# Tuning a minibinder against NifW

Our target was the nitrogenase-stabilizing/protective protein NifW, from Pseudomonadota.

Target sequence: MFDFDADLEDDISELEGAEDFLNYFAIPFDQTIVHAYRLHILQRFHDDIVKVATPPEEESERKALYTKLLTKAYQTFVDSDPKTEKVLQIYKSMDQDAAPAFVPLSDLIK

Starting binder sequence: HLTRRERRRRIRERLSPAERREYGRAAMRRMIRILDALMLRIAQEEGMDPGSPLYQGIERRYEAAQ

The predicted pose of the binder on its target:
């Protein structure tokens, strides 16, 4: 076994949540969606990583792959969220303790 | 004066093709372990129902990756 610690994954090991991951990879996100689905987003991200047949050897390529897969994982829950599909109407019917006060960037991606 | 990152990069550049492929696989396996540990910690801190499918899936993967 090679004694190679990956510098990228060292940095990532210090992150403490889905928001930290999205910020580290500079992915714009709606905090309401992330608060509601953070474990589901991480779970989907994990599942997509496991499916990679040929892991990139270069850290920059691996970082780009993680960014792509995490963006995809986040977007899955933007697309499937009833509040996003019904545009702004969904926010008024959402659980009030999770209600956002901002305009989601994810509405503009789709 | 070489940083830890520069030293590691120079080592990686001298690897054989087979060693570079194993390095890439090892790095992504580490990423998977990081995610599994983090997801389990978050689920526990939030008091997620241990009987839920999401919790049980997280726990199984964490145990398998350790």

Every structure and binding effect here was predicted by computer, and none was measured.

## The acidic edge and the binder's third helix

Round 1 changed the binder's arginine 5 to leucine and leucine 54 to glutamate. In the prediction, the pair seemed binding-neutral. Arg5 had rested against target Asp7, and Leu54 had only grazed target His40 and Gln43. Neither replacement held a steady contact, which suggests that the original side chains contributed little. The starting design remained the parent, the best so far and the base for the next mutation.

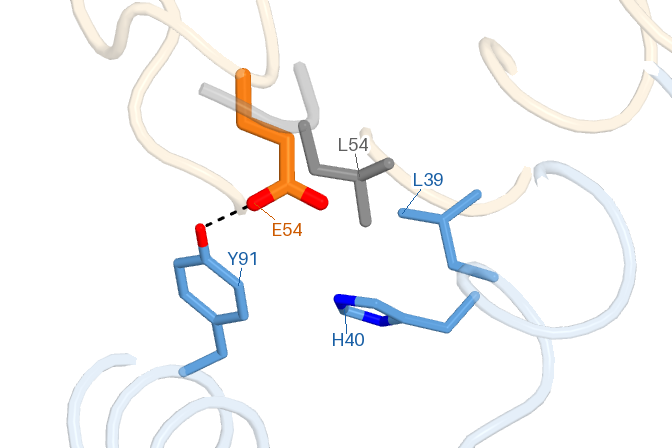
Leucine 54 to glutamate near target Leu39, His40 and Tyr91, with the old binder laid onto the new pose, the old side chain gray, the new one orange and target residues blue. Here and below, any dashes link polar atoms that lie close in one sampled model; some don't hold up in repeat predictions, and the text doesn't count them.

In round 2, the arginine 61 to methionine variant's predicted affinity stayed level with the parent's. Arginine had leaned on target His46 from the third helix. Methionine kept that contact and added target Gln43, to no evident benefit, so Arg61 stayed.

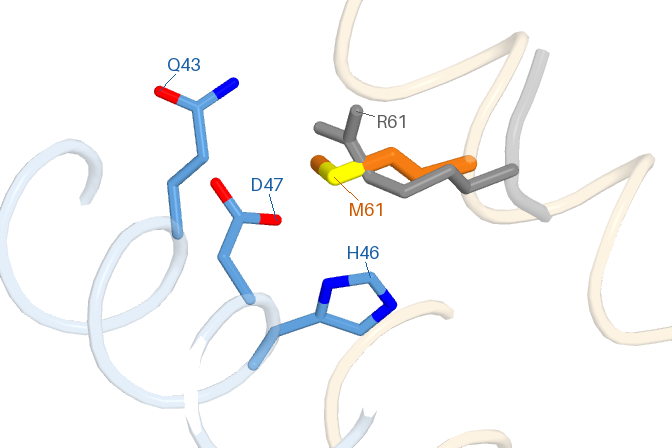
Arginine 61 to methionine, beside target Gln43, His46 and Asp47.

With arginine 8 to lysine in round 3, affinity was expected to stay put. From the first helix, Arg8 had formed salt bridges with target Asp5, Asp7 and Asp10 and a hydrogen bond to the Asp5 backbone. Lysine merely brushed target Asp3 and Ala6, while binder Arg61 gained a hydrogen bond to target His46. Those salt bridges were apparently dispensable, perhaps because water competes well for exposed charges. The parent was unchanged.

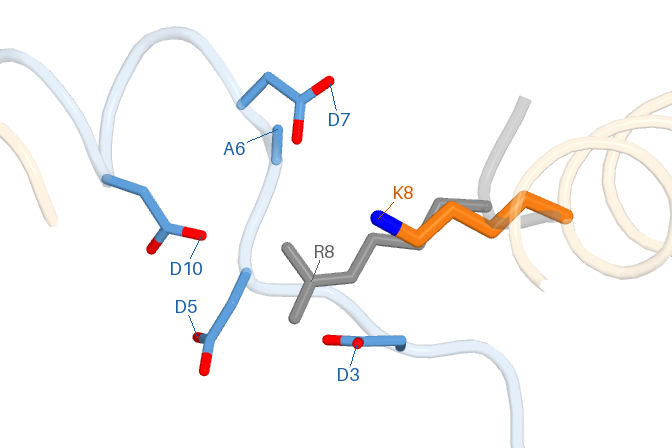
Arginine 8 to lysine, with target Asp3, Asp5, Ala6, Asp7 and Asp10.

Round 4 tried arginine 12 to phenylalanine, which seemed to help predicted binding. Arginine had hardly reached target Asp7 and Glu59, whereas the ring lay against target Glu57 and Glu58. Why would a ring suit an acidic patch? Glutamate has a nonpolar stem, which may have offered it a surface. Binder Arg9 also gained a salt bridge to target Glu58, although binder Arg20 lost one to target Glu57. Phe12 was carried forward.

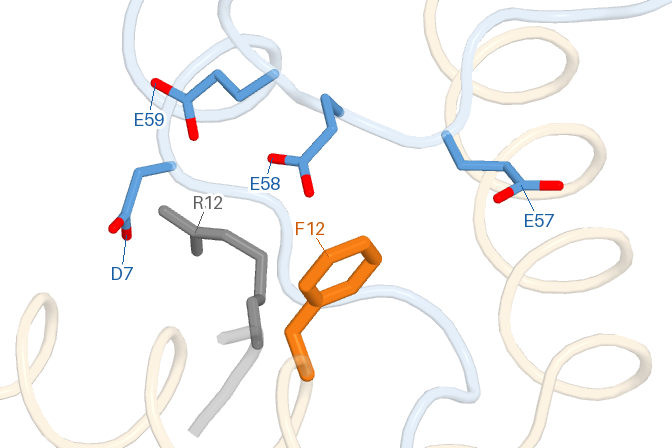
Arginine 12 to phenylalanine, with target Asp7, Glu57, Glu58 and Glu59.

## The central face around target His46

In round 5, the aspartate 36 to alanine variant's predicted affinity rose above the parent's. Asp36, on the binder's second helix, had hydrogen-bonded to target His46, which alanine scarcely touched. Meanwhile, binder Arg61 gained packing against target Gln43 and a salt bridge to target Asp47. Removing the carboxylate may have freed that arginine, or avoided the cost of partly burying a charge. Ala36 joined the parent.

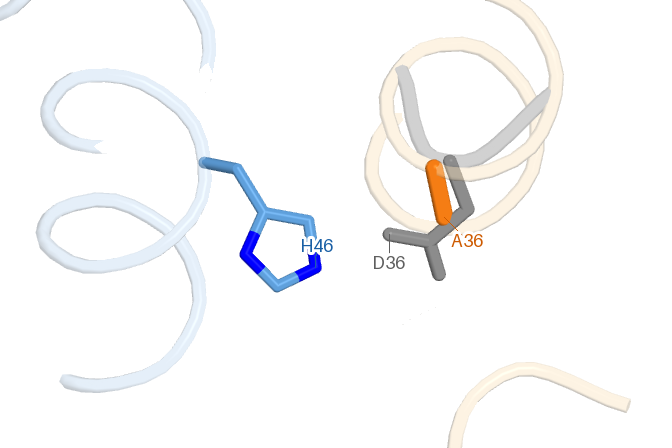
Aspartate 36 to alanine, beside target His46.

With isoleucine 32 to leucine in round 6, affinity was expected to hold steady. Both isomers sat against target His46, Ile49 and Val50, so this patch seemed indifferent to where the side chain branched. Ile32 stayed.

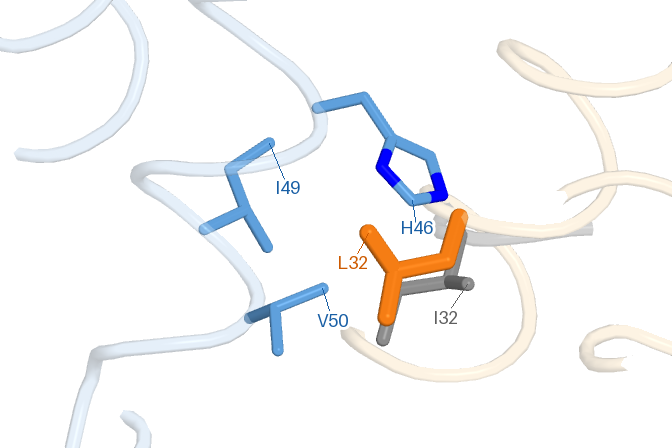
Isoleucine 32 to leucine, with target His46, Ile49 and Val50.

Round 7 paired isoleucine 34 to glutamine with methionine 39 to tyrosine, and modelled binding seemed to suffer badly. Position 34 touched target Ser13 either way. Met39 had nestled among target Leu39, Leu42, Gln43 and His46; tyrosine lost the Leu39 contact and added a hydrogen bond to His46. A rigid ring may have fitted poorly where a flexible chain had lain, or glutamine may have been too polar for this face of the second helix. Neither mutation was tested alone, and both were dropped.

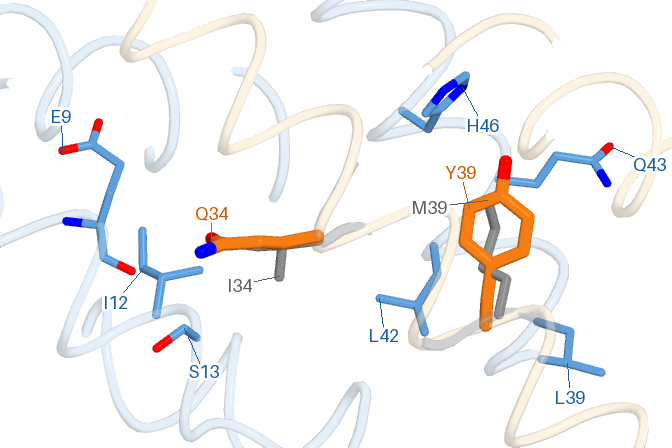
Methionine 39 to tyrosine and isoleucine 34 to glutamine, with target residues including Ser13, Leu39, Leu42, Gln43 and His46.

In round 8, the variant with methionine 31 to valine and leucine 54 to phenylalanine rose above the parent in predicted affinity. On the second helix, valine kept methionine's contacts with target Ile12 and Tyr66 and added Glu9, but no longer reached Phe21, Phe45 or Ile49. On the third, Phe54 settled against target Leu39, His40, Gln43 and Leu108, where leucine had only skimmed the surface. The ring's wider reach is a tempting explanation, but the credit belongs to the pair. Both were carried forward.

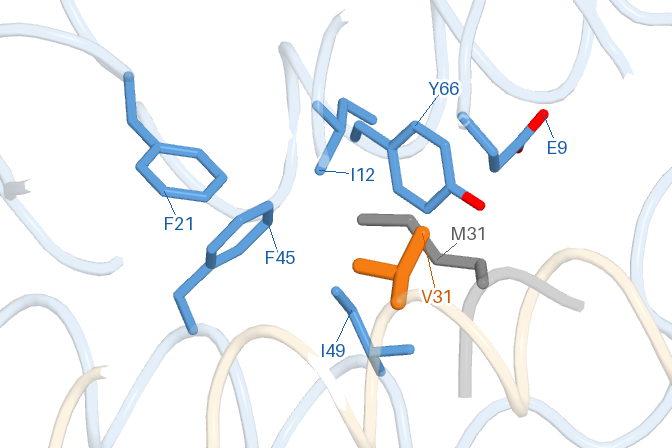
Methionine 31 to valine, with target Glu9, Ile12, Phe21, Phe45, Ile49 and Tyr66.

## The flanks of the interface

With tyrosine 23 to tryptophan and glycine 24 to tryptophan in round 9, affinity was expected to decrease. Early in the second helix, Tyr23 had lain against target Phe2 and Phe4, but Trp23 found no lasting partner. Trp24 pressed on target Pro55, Glu57 and Arg62, which glycine had hardly met, and binder Arg8 lost its hold on target Asp5. Two adjacent bulky rings may have shifted this end of the interface. Neither was kept.

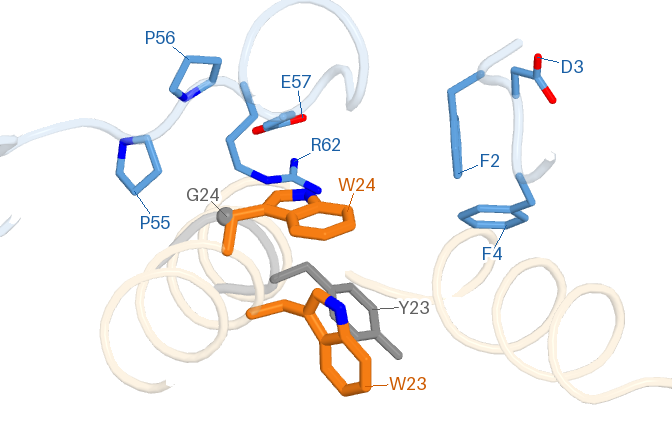
Glycine 24 to tryptophan and tyrosine 23 to tryptophan, with target residues including Phe2, Phe4, Pro55, Glu57 and Arg62.

Round 10 tried isoleucine 42 to methionine, which seemed neutral for predicted binding. Late in the second helix, isoleucine had touched target Leu39, and methionine added target Gly17, Arg38 and Leu42. However, other binder residues lost contact with target Leu108 and Ile109, possibly cancelling any gain. Ile42 stayed.

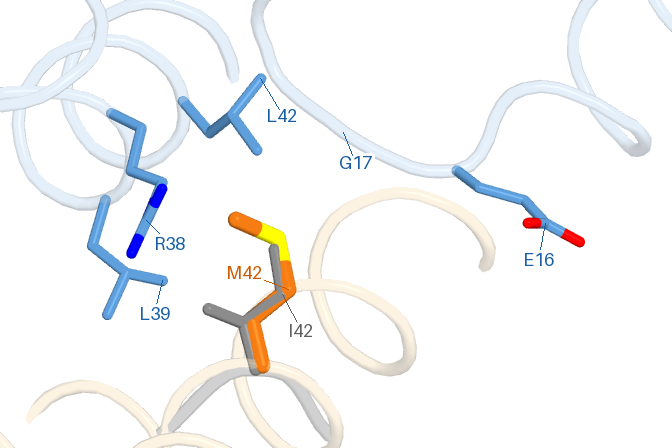
Isoleucine 42 to methionine, with target Glu16, Gly17, Arg38, Leu39 and Leu42.

In round 11, the arginine 20 to glutamate variant's predicted affinity sank below the parent's. Arg20 had rested on target Glu57, which glutamate only grazed, and binder Arg8 lost its links to target Asp5 and Asp7. Repulsion from the target's acidic stretch was the likely cause, and the parent kept Arg20.

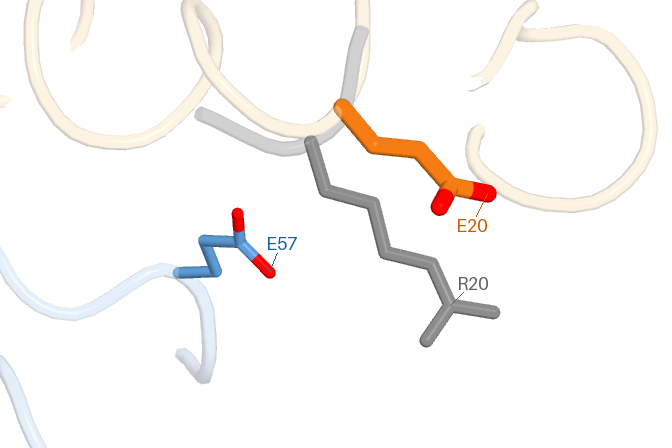
Arginine 20 to glutamate, beside target Glu57.

With arginine 8 to glutamate and alanine 43 to isoleucine in round 12, affinity was expected to fall. Glu8 gave up the salt bridges to target Asp7 and Asp10 and put a negative charge near Asp7. Ile43 made firmer contact with target Leu39 than alanine had. Since lysine had shed those bridges harmlessly, repulsion seemed a likelier cause than their loss, although bulk at position 43 could also have hurt. Both were discarded.

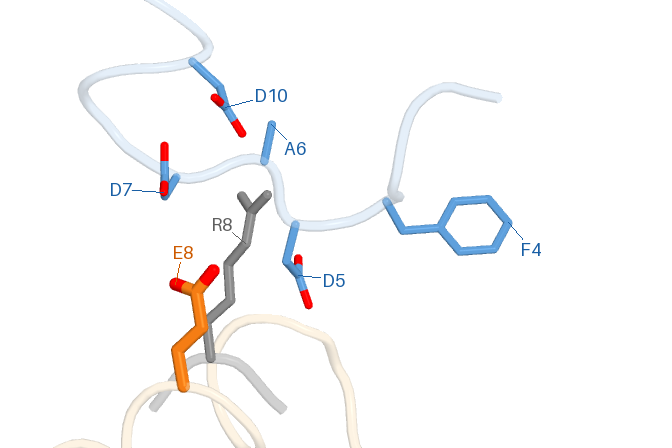
Arginine 8 to glutamate, with target Phe4, Asp5, Ala6, Asp7 and Asp10.

Round 13 tried isoleucine 42 to valine, and computed binding seemed unaffected. The shorter side chain still reached target Leu39, so this site appeared to accept nonpolar residues of several sizes. The parent stood.

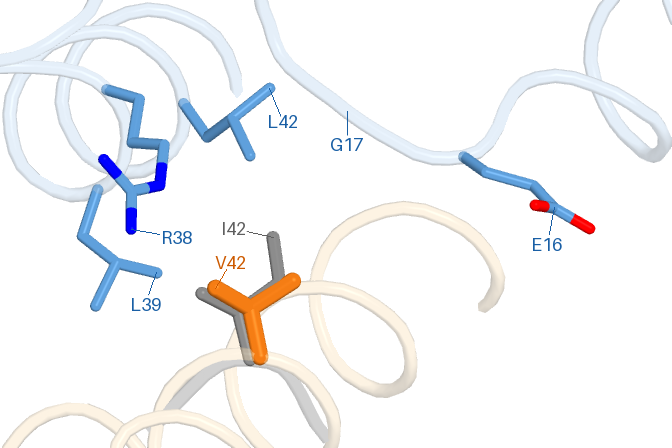
Isoleucine 42 to valine, with target Glu16, Gly17, Arg38, Leu39 and Leu42.

## The nonpolar center and its charged rim

In round 14, the variant with valine 31 to asparagine and alanine 43 to leucine fell below the parent in predicted affinity. Asn31 kept target Ile12 and Tyr66 but lost Glu9, while Leu43 leaned on target Leu39. A polar amide may have been costly in such nonpolar surroundings. Yet this was also the second losing pair to enlarge position 43, so crowding there remained plausible. Neither mutation was kept.

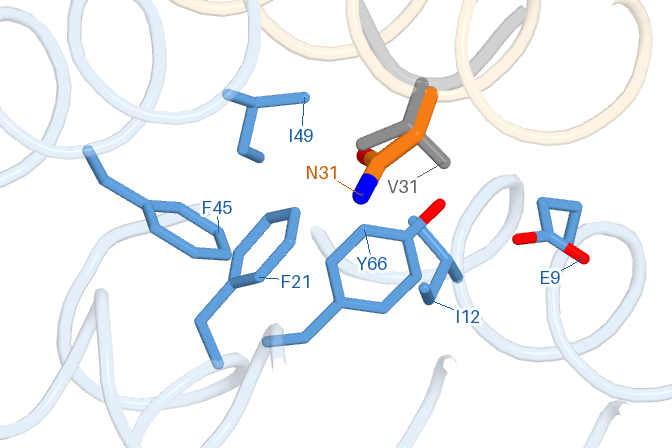
Valine 31 to asparagine, with target Glu9, Ile12, Phe21, Phe45, Ile49 and Tyr66.

With arginine 8 to asparagine and tyrosine 23 to phenylalanine in round 15, affinity was expected to stay put. Asn8 traded the salt bridges for a hydrogen bond to target Asp7 and contact with target Phe4. Phe23 held target Phe2 and Phe4 and added Ala6, suggesting that the hydroxyl was dispensable. Binder Arg4 picked up a salt bridge to target Asp10, perhaps covering for Arg8. The parent was retained.

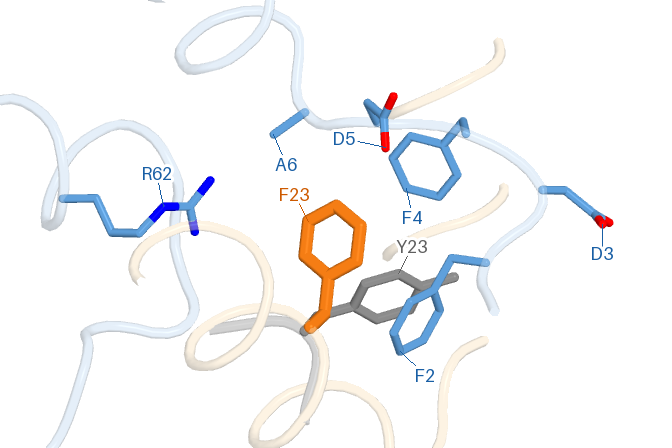
Tyrosine 23 to phenylalanine, with target residues including Phe2, Phe4, Ala6 and Arg62.

Round 16 repeated isoleucine 32 to leucine on the newer parent, and predicted affinity again stayed level. Leucine met the same target residues, His46, Ile49 and Val50, and was not adopted.

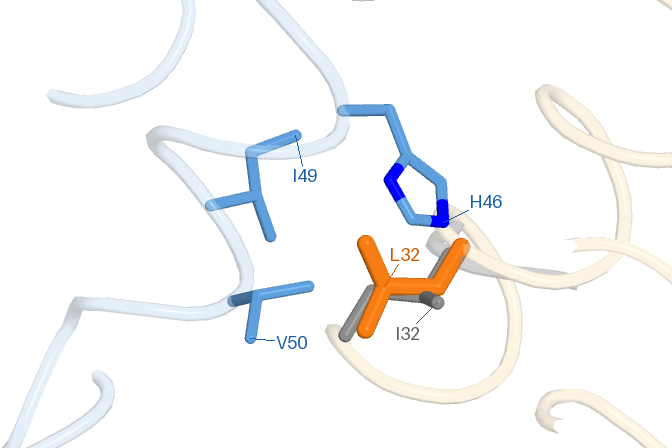
Isoleucine 32 to leucine, beside target His46, Ile49 and Val50.

With glutamate 46 to aspartate in round 17, affinity was expected to remain about the same. Both acids formed a salt bridge with target Arg38 from the end of the second helix. Contacts with target Leu108 and Ile109 disappeared at no apparent cost. Glu46 stayed.

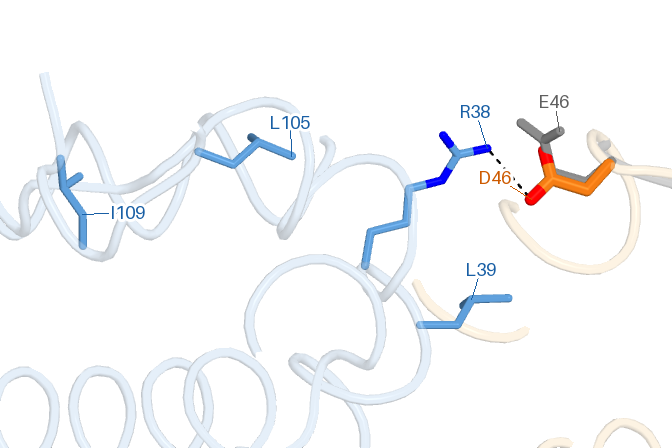
Glutamate 46 to aspartate, with target Arg38, Leu39, Leu105 and Ile109.

## The whole interface

The best design was the round 8 variant, carrying Phe12, Val31, Ala36 and Phe54. It was predicted to bind far better than the start, with a confidently modelled interface.

Final binder sequence: HLTRRERRRRIFERLSPAERREYGRAAMRRVIRILAALMLRIAQEEGMDPGSPFYQGIERRYEAAQ

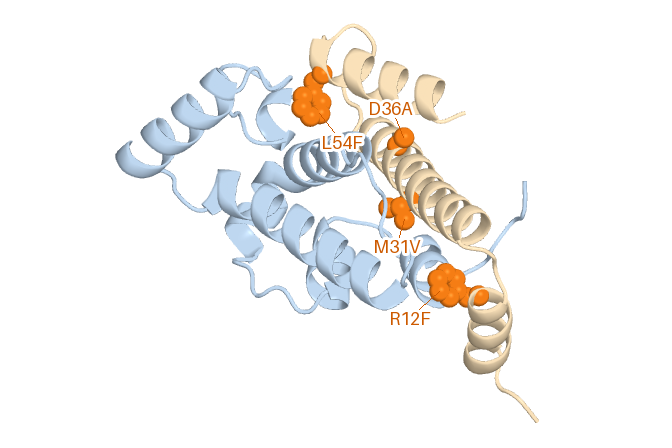
The final complex, with the target pale blue, the binder pale orange and the side chains that differ from the start as orange spheres.

So what did NifW want from a binder? The predictions favored a nonpolar face on the second helix, where Met28, Val31, Ile32, Ile34, Leu35, Leu38 and Met39 covered a target surface that included Ile12, Phe21, Leu42, Phe45, His46, Ile49 and Tyr66. They also favored phenylalanine at binder position 12, alanine over aspartate at 36, and valine at 31 together with phenylalanine at 54. Positions 32 and 42 accepted similar nonpolar side chains, 23 took tyrosine or phenylalanine, and 46 took either acid. Binder arginines lined the target's acidic edge, though individual salt bridges were often expendable.

The predictions argued against a negative charge at binder position 20, and probably at 8. With the caution that these came only in pairs, they also disfavored tryptophans at 23 and 24, asparagine at 31, larger residues at 43 and, most strongly, glutamine at 34 together with tyrosine at 39.